A patch of nonpolar side chains bordered by lysine and arginine poses a double problem for a binder, which must shield the greasy surface from water while leaving the charges solvated or paired. The target here, a STAS/SEC14 domain-containing protein from an Anaerolineae bacterium, presented such a patch on its helices. All structures and binding effects below were model predictions, and experiments might show otherwise.

Target sequence: MPYAVNWFIENEVIYIRYIGALTADEYRECLLASKDMIESSPRSLVHVINDVGDVTEPLSPKESLKVLREVGTPARIGWSILIREKSVLIKMGVAFGTSFFKMRNRAYDTMEEAEAYLRDVDSTIHWDLADRSVLVAE

Starting minibinder, 70 residues: KNFNSMDDLETDEDIIEYLQQLADLIEKILNGEIDVKDVEEPQFLGAKSFSRAELRELKAIIRQYVKDNQ

Modelled complex:
Amino acid sequence: MPYAVNWFIENEVIYIRYIGALTADEYRECLLASKDMIESSPRSLVHVINDVGDVTEPLSPKESLKVLREVGTPARIGWSILIREKSVLIKMGVAFGTSFFKMRNRAYDTMEEAEAYLRDVDSTIHWDLADRSVLVAE
Amino acid sequence: KNFNSMDDLETDEDIIEYLQQLADLIEKILNGEIDVKDVEEPQFLGAKSFSRAELRELKAIIRQYVKDNQ
Repeated sequence: MPYAVNWFIENEVIYIRYIGALTADEYRECLLASKDMIESSPRSLVHVINDVGDVTEPLSPKESLKVLREVGTPARIGWSILIREKSVLIKMGVAFGTSFFKMRNRAYDTMEEAEAYLRDVDSTIHWDLADRSVLVAE
Repeated sequence: KNFNSMDDLETDEDIIEYLQQLADLIEKILNGEIDVKDVEEPQFLGAKSFSRAELRELKAIIRQYVKDNQ
């Protein structure tokens, strides 16, 4: 599985782990799955944490733009937060989302920093319901 | 051609042209011809999140990618 998509906090925060050399088709499938999860939530906004620390080959510039054009952005996506990023190509893909869709994007080194940011910007999140078993295990 | 929305990226040629324009914009930022704070949609709204070293690396990657796909 080149990715895993799970609720970190049911209906409120999605955690996506990307693994290895993700193809454009697999990235498209991942984004569509997360879009379906967002659309199924009763919340006004659903935040997404994207963990790219285990990515070995990011998408090319053309592949990134084509997937974004095809999928677009979910209307009720809140913050899209990138963690454990080490590739300028992945940052570029995020920047395409900001440029063409005005997506709410941030990047941090760690999950803890991403959580701190979400606590700061959305006081409605139910942190006592967090499922930490979905996070990267050592 | 102006790329104001994703719909303007209709063809592979459009994407390559956009990437050429993006590399040219990055070069202007690095040369001080454009202040990164003045970059507007849809050129590269995320430019301020990149360090100078990252912008140089990104420009090199885009230039090489465009060269390989023309």

Each trial applied swaps to the running best, initially this starting design. Swapped residues always belonged to the binder.

Trial 1 made p.Leu45Glu+p.Ala47Leu in helix 2. Leu45 had rested against target Thr98 and Ser99, with a backbone hydrogen bond to the latter, while Ala47 had no lasting target contact. The pair was predicted to be beneficial and became the running best. Glu45 kept the bond but lost the packing, and Leu47 found no steady partner. Binder Gly46 gained a backbone bond to target Ser99 and binder Gln43 met target Phe100, although some packing elsewhere disappeared. The segment may have settled more favorably, but neither swap could be credited alone.

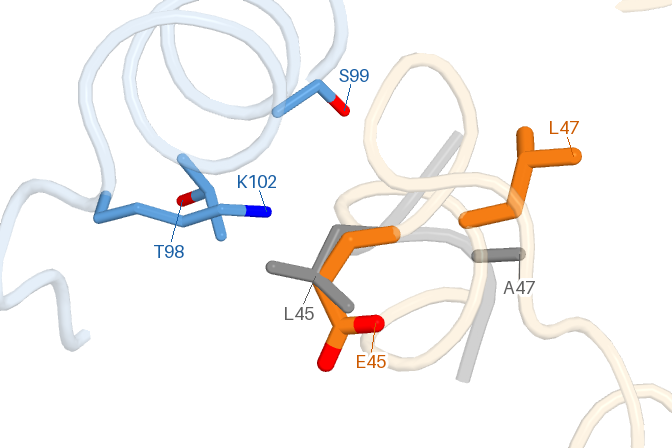
The swaps p.Leu45Glu+p.Ala47Leu beside target Thr98, Ser99 and Lys102, with old side chains gray, new ones orange and target residues blue. Throughout, dashed lines are the polar contacts of just the one model drawn; the text counts only contacts that most of the models share.

Trial 2 introduced p.Phe3Tyr+p.Leu58Arg. Phe3, in the opening loop, had grazed target Phe100, and Leu58 in helix 3 had leaned on target Met92. The change was expected to reduce affinity greatly and was dropped. The variant could not be placed reliably on the target, plausibly because arginine brought a charge into a nonpolar contact.

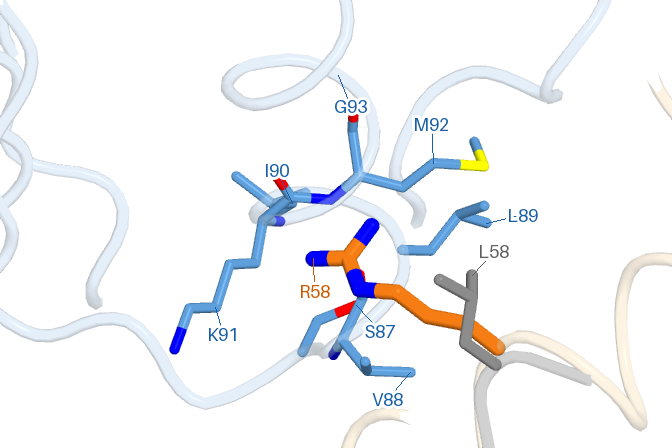
The swap p.Leu58Arg, overlaid on the earlier pose near target Val88, Leu89 and Met92.

In trial 3, p.Gln43Ile+p.Phe44Met altered the loop before helix 2. Gln43 had touched target Phe100 and formed a backbone hydrogen bond with target Ser99, which Phe44 only brushed. Predicted to be strongly deleterious, the pair was discarded. No dependable binding geometry emerged. Perhaps the branched isoleucine, or the loss of the ring, disturbed the loop shape that supported the bond.

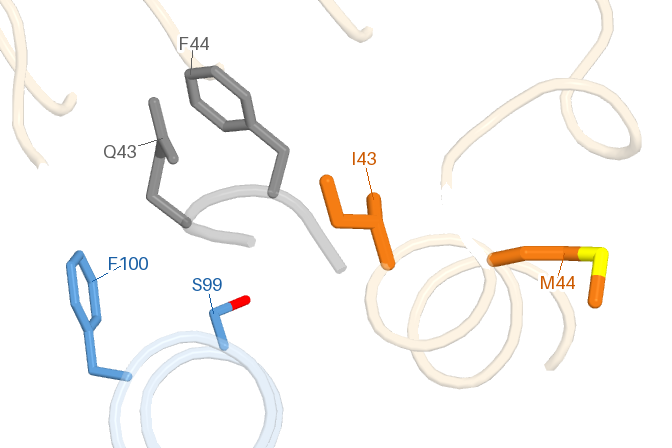
The swaps p.Gln43Ile+p.Phe44Met, superimposed on the earlier pose beside target Ser99 and Phe100.

Trial 4 tested p.Glu54Leu+p.Glu57Ile in helix 3. Both glutamates had contacted target Val88, and Glu54 had formed a salt bridge with target Lys91 despite lying near the like charge of target Glu85. A large reduction in affinity was expected, so both glutamates stayed. The variant's position was uncertain. Losing the bridge may have cost more than added hydrophobicity or relief of repulsion could repay.

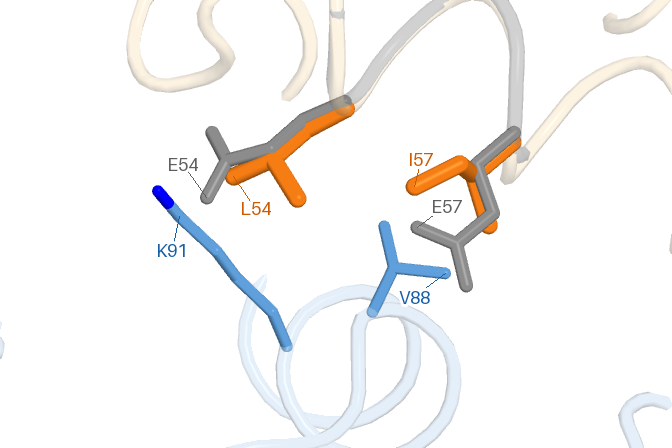
The swaps p.Glu54Leu+p.Glu57Ile, laid over the earlier pose with target Val88 and Lys91.

Trial 5 combined p.Met6Gln+p.Leu22Glu. Met6, in the opening loop, had nestled among target Leu65, Leu68, Arg69, Phe100 and Phe101, while Leu22 in helix 1 had just reached target Phe96. The combination was predicted to be severely deleterious and was set aside. No convincing complex was found, probably because polar groups pay heavily to shed water against such nonpolar neighbors.

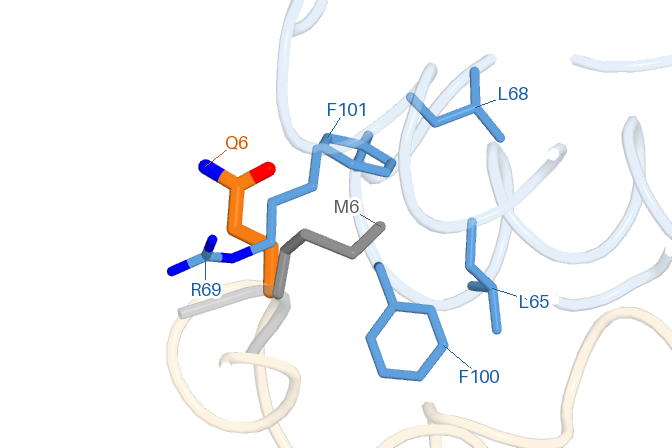
The swap p.Met6Gln among target Leu65, Leu68, Arg69, Phe100 and Phe101.

The swaps in trial 6 were p.Ser49Asp+p.Ile62Tyr. Ser49 in helix 2 had made a backbone hydrogen bond to target Lys91, and Ile62 in helix 3 had touched target Met92. These swaps were expected to reduce affinity and were not kept. Asp49 preserved the bond, and Tyr62 reached target Pro61 as well as Met92. Binder Glu45 lost its backbone bond to target Ser99 while pairing with target Lys102. The larger ring may have shifted the fit, though the contacts gave no clear explanation.

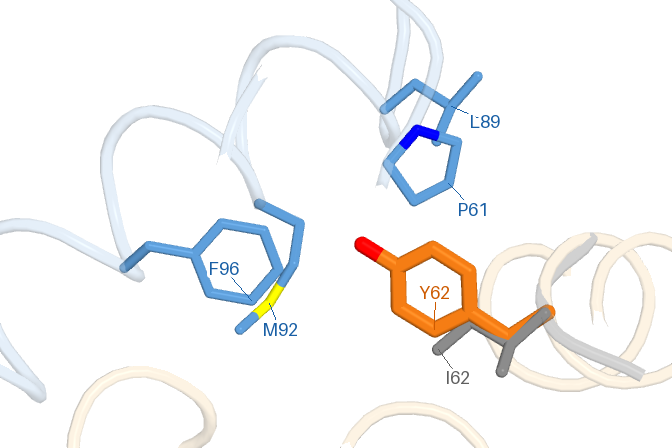
The swap p.Ile62Tyr with target Pro61, Leu89, Met92 and Phe96.

Trial 7 applied p.Ser5Phe+p.Leu22Arg. The loop residue Ser5 had made only glancing contact with target Phe100, as had Leu22 with target Phe96. The predicted effect was strongly deleterious, and the running best stood. No reliable pose resulted. Since the variant carrying Glu22 had fared similarly, either charge might be unwelcome near target Phe96, although neither was tested alone.

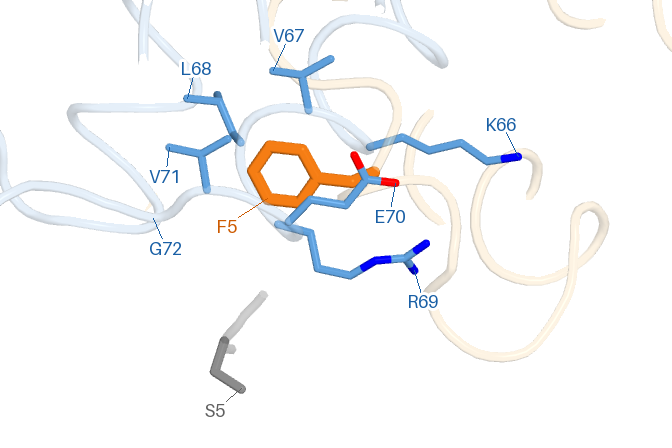
The swap p.Ser5Phe, overlaid on the earlier pose alongside target Lys66 through Gly72.

Trial 8 made p.Leu19Phe+p.Phe50Leu. Leu19 in helix 1 had sat against target Pro61, and Phe50, in the loop after helix 2, had covered target Val88, Lys91 and Ala95. Affinity was expected to fall sharply, and the pair was rejected. The binder had no well-defined placement. Both sites remained nonpolar, so shape probably mattered, with crowding at one or a gap at the other.

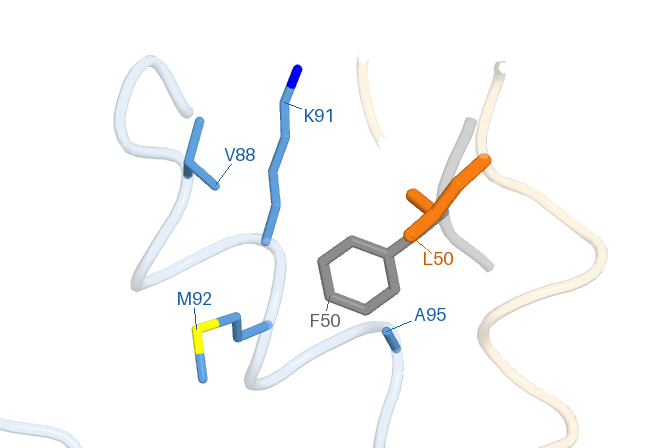
The swap p.Phe50Leu beside target Val88, Lys91, Met92 and Ala95.

Trial 9 brought p.Glu10Arg+p.Tyr18Leu. The loop residue Glu10 had skimmed target Arg69, whereas Tyr18 in helix 1 had spanned target Leu65, Phe96 and Phe100. The pair was predicted to be highly deleterious and was abandoned. With no trustworthy complex to inspect, the likely causes were lost aromatic packing, repulsion between the arginines, or both.

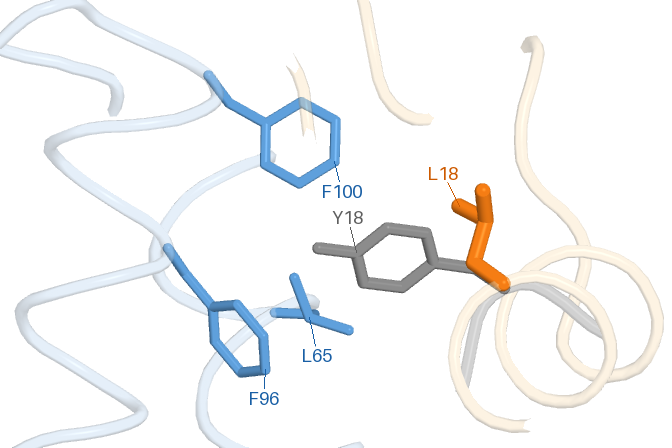
The swap p.Tyr18Leu, superimposed on the earlier pose with target Leu65, Phe96 and Phe100.

Trial 10 introduced p.Ser5Tyr+p.Leu25Phe. Ser5 had lightly touched target Phe100, and Leu25 in helix 1 had lacked a steady target partner. Expected to enhance affinity, both swaps entered the running best. Tyr5 still only grazed target Phe100, Phe25 made no lasting contact, and binder Met6 lost touch with target Leu65. The contacts did not explain the gain; better packing within the binder was one possibility.

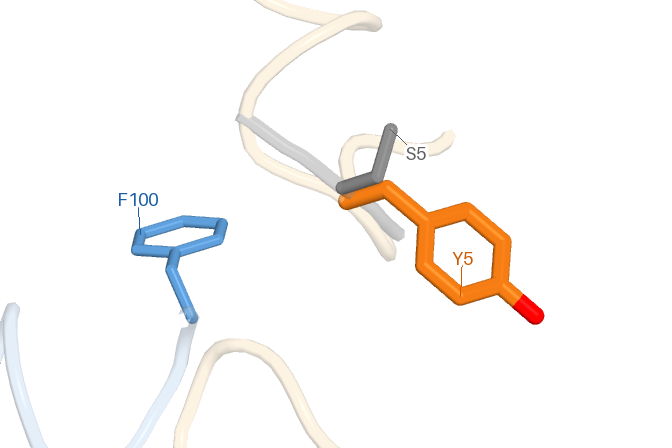
The swap p.Ser5Tyr near target Phe100.

Trial 11 examined p.Leu19Trp+p.Tyr65Leu. Leu19 had contacted target Pro61, and binder Tyr65 in helix 3 had lain along target Ser60, Pro61 and Lys62. A strongly deleterious effect was predicted, and neither swap survived. The binding mode was unresolved. As with phenylalanine earlier, a bulky ring at binder position 19 may have crowded the proline, though removing the tyrosine could also have contributed.

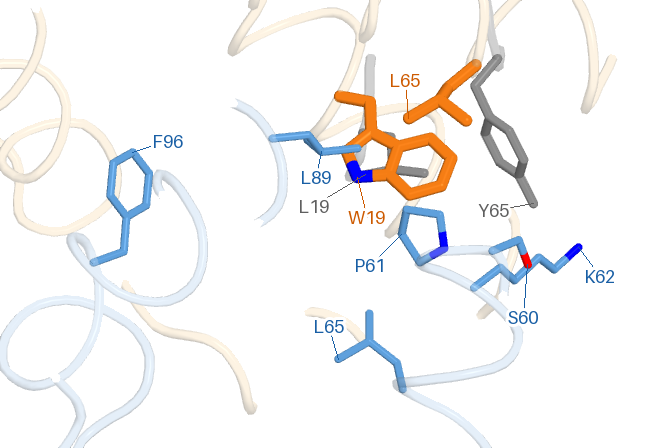
The swaps p.Leu19Trp+p.Tyr65Leu with target Ser60, Pro61, Lys62, Leu65, Leu89 and Phe96.

Trial 12 paired p.Tyr18Trp+p.Ile62Leu. Tyr18 had engaged target Leu65, Phe96 and Phe100, and Ile62 had met target Met92. The variant was expected to reduce affinity markedly and was discarded. Trp18 kept the same partners, but Leu62 scarcely reached the methionine. Despite some new packing elsewhere, binder Met6 lost target Leu68, binder Leu9 lost target Leu65, and binder Gln43 lost its backbone bond to target Ser99. The larger indole may have pushed neighboring contacts apart.

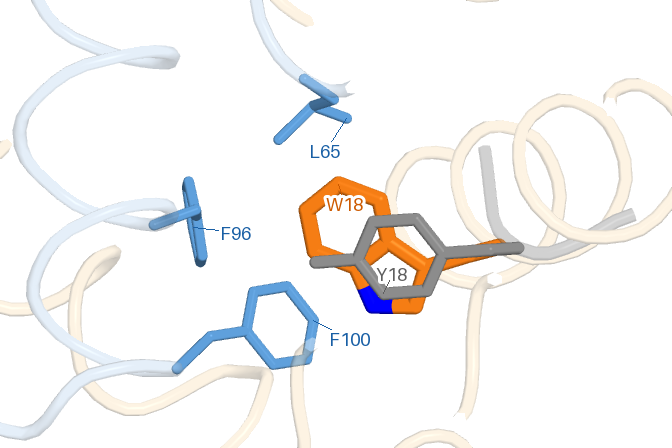
The swap p.Tyr18Trp against target Leu65, Phe96 and Phe100.

In trial 13, p.Phe3Leu+p.Tyr18Trp replaced the same tyrosine along with Phe3, which had brushed target Phe100. This too was predicted to be strongly deleterious and was dropped. Leu3 had no steady contact, Trp18 lost target Leu65, and binder Met6 and Leu9 shed the same partners as in trial 12. Similar losses with different companion swaps implicated tryptophan, without strictly isolating it.

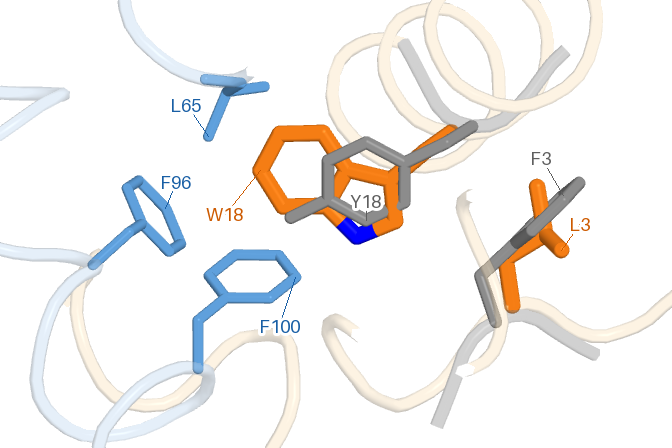
The swaps p.Phe3Leu+p.Tyr18Trp near target Leu65, Phe96 and Phe100.

Trial 14 tested p.Met6Phe+p.Tyr65Glu. Met6 had fitted among target Leu68, Arg69, Phe100 and Phe101, and Tyr65 had covered target Ser60 through Lys62. The pair was expected to reduce affinity, leaving the running best unchanged. Phe6 added target Leu65, and Glu65 hydrogen-bonded to target Ser60 and the backbone of target Lys62. Other contacts came and went, with binder Ile62 losing target Met92. A rigid ring may have fitted less well than flexible methionine.

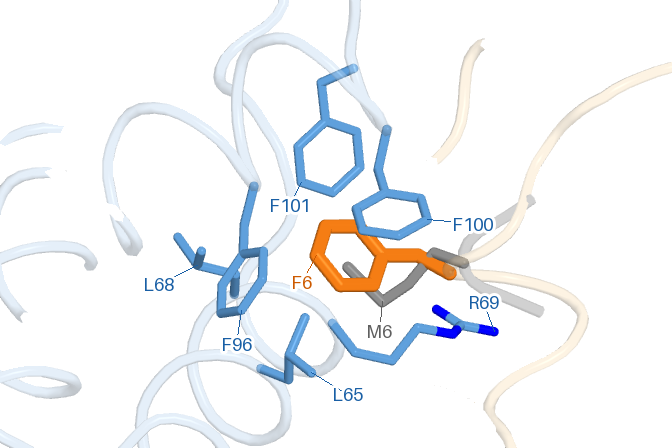
The swap p.Met6Phe among target Leu65, Leu68, Arg69, Phe96, Phe100 and Phe101.

Trial 15 made p.Glu45Leu+p.Lys59Leu. Glu45 had held a backbone bond to target Ser99 and a salt bridge to target Lys102, while Lys59 in helix 3 had no persistent target contact. The pair was predicted to be neutral and was not adopted. Leu45 retained the backbone bond without the bridge. This suggested that the exposed ion pair was worth little, unless the second swap had offset its loss.

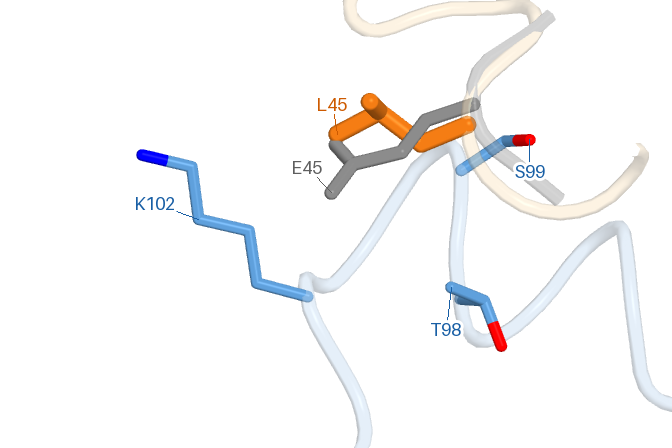
The swap p.Glu45Leu beside target Thr98, Ser99 and Lys102.

Trial 16 applied p.Leu19Ile+p.Gly46Val. Leu19 had abutted target Pro61, and Gly46 in helix 2 had made a backbone bond to target Ser99. A steep drop in affinity was expected, and the swaps were rejected. No credible pose was obtained. Glycine allows a close backbone approach that valine may have blocked, while isoleucine's branching may have suited helix 1 less well.

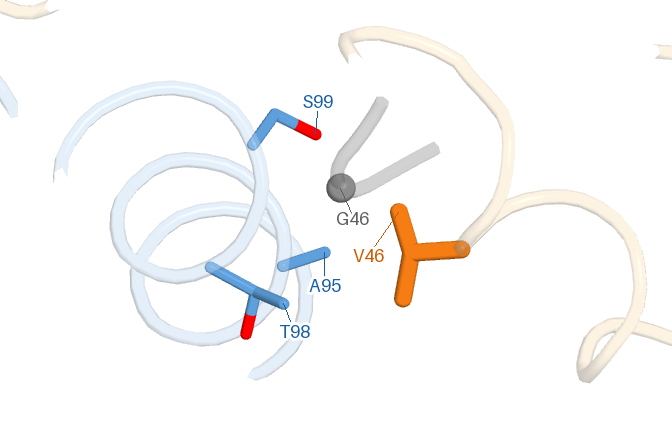
The swap p.Gly46Val near target Ala95, Thr98 and Ser99.

Trial 17 combined p.Tyr5Lys+p.Tyr65Glu. Tyr5 had grazed target Phe100, and Tyr65 had rested on target Ser60, Pro61 and Lys62. The combination was predicted to be beneficial and became the running best. Lys5 remained peripheral. Glu65 kept contact with the proline and lysine and again hydrogen-bonded to target Ser60 and the Lys62 backbone, while binder Asp12 gained a salt bridge to target Arg69. A carboxylate plausibly suited these donors at the start of a target helix. Because the same bonds had appeared in trial 14, Phe6 was the likelier liability there, but Glu65 could not take sole credit here.

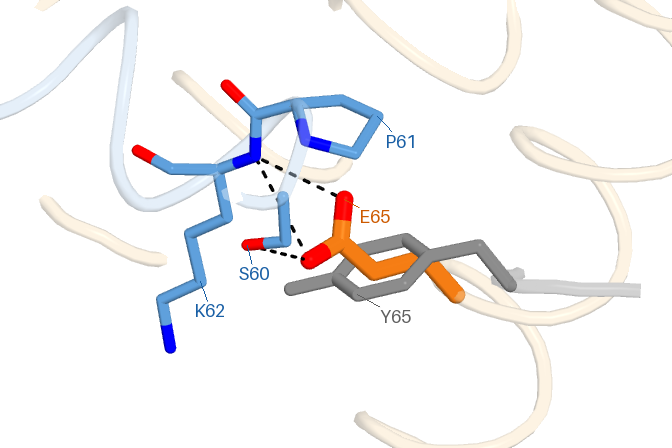
The swap p.Tyr65Glu with target Ser60, Pro61 and Lys62.

Trial 18 introduced p.Ile15Pro+p.Phe50Lys. Ile15 in helix 1 had pressed against target Lys62, Leu65 and Lys66, and Phe50 against target Val88, Lys91, Met92 and Ala95. The pair was predicted to be severely deleterious and was discarded. The variant could not be positioned with confidence. Proline probably disrupted the helix, and lysine would have put a positive charge on a largely nonpolar surface beside target Lys91.

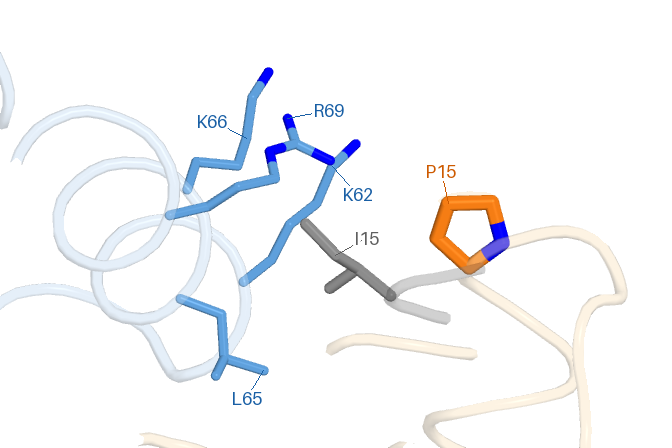
The swap p.Ile15Pro, overlaid on the earlier pose with target Lys62, Leu65, Lys66 and Arg69.

The overall best was the design from trial 17. Relative to the start it carried p.Ser5Lys+p.Leu25Phe+p.Leu45Glu+p.Ala47Leu+p.Tyr65Glu, which together were expected to enhance affinity greatly.

Final sequence: KNFNKMDDLETDEDIIEYLQQLADFIEKILNGEIDVKDVEEPQFEGLKSFSRAELRELKAIIRQEVKDNQ

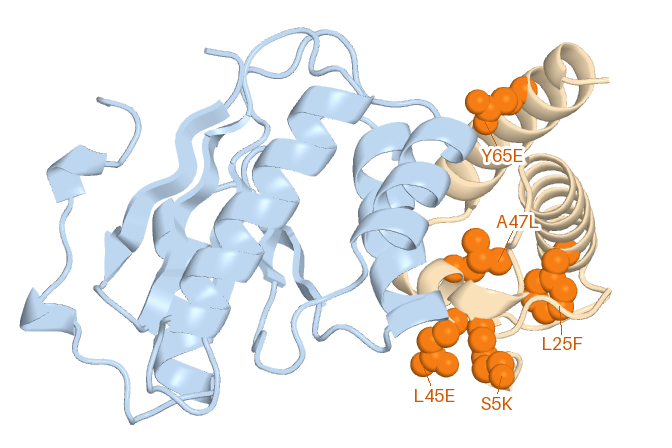
The whole final complex, with the target pale blue, the binder pale orange and side chains that differ from the start as orange spheres.

For this target, the predictions favored a closely fitted nonpolar center. Flexible Met6 and aromatic Tyr18 of the binder covered the region around target Phe100, supported by Leu9, Ile15, Leu19 and Leu22 of the binder. Its Phe50, Leu58, Ile61 and Ile62 covered the target helix bearing Val88 and Met92. Around this center, the favored design placed acidic side chains: binder Asp12 by target Lys62, Lys66 and Arg69, binder Glu54 by target Lys91, and binder Glu65 by target Ser60. It also kept backbone bonds from binder Gln43 and the small Gly46 to target Ser99, and from binder Ser49 to target Lys91.

Because swaps came in pairs, the lessons for single positions remained inferences. Binder positions 5 and 45 appeared to accept varied side chains. The predictions favored avoiding charge at binder positions 22, 50 and 58, proline at 15, added bulk at 46, and loss of the acid at 54. They also favored the existing shapes at 6, 18, 19, 50 and 62, where even variants with other hydrophobic side chains were expected to bind less well.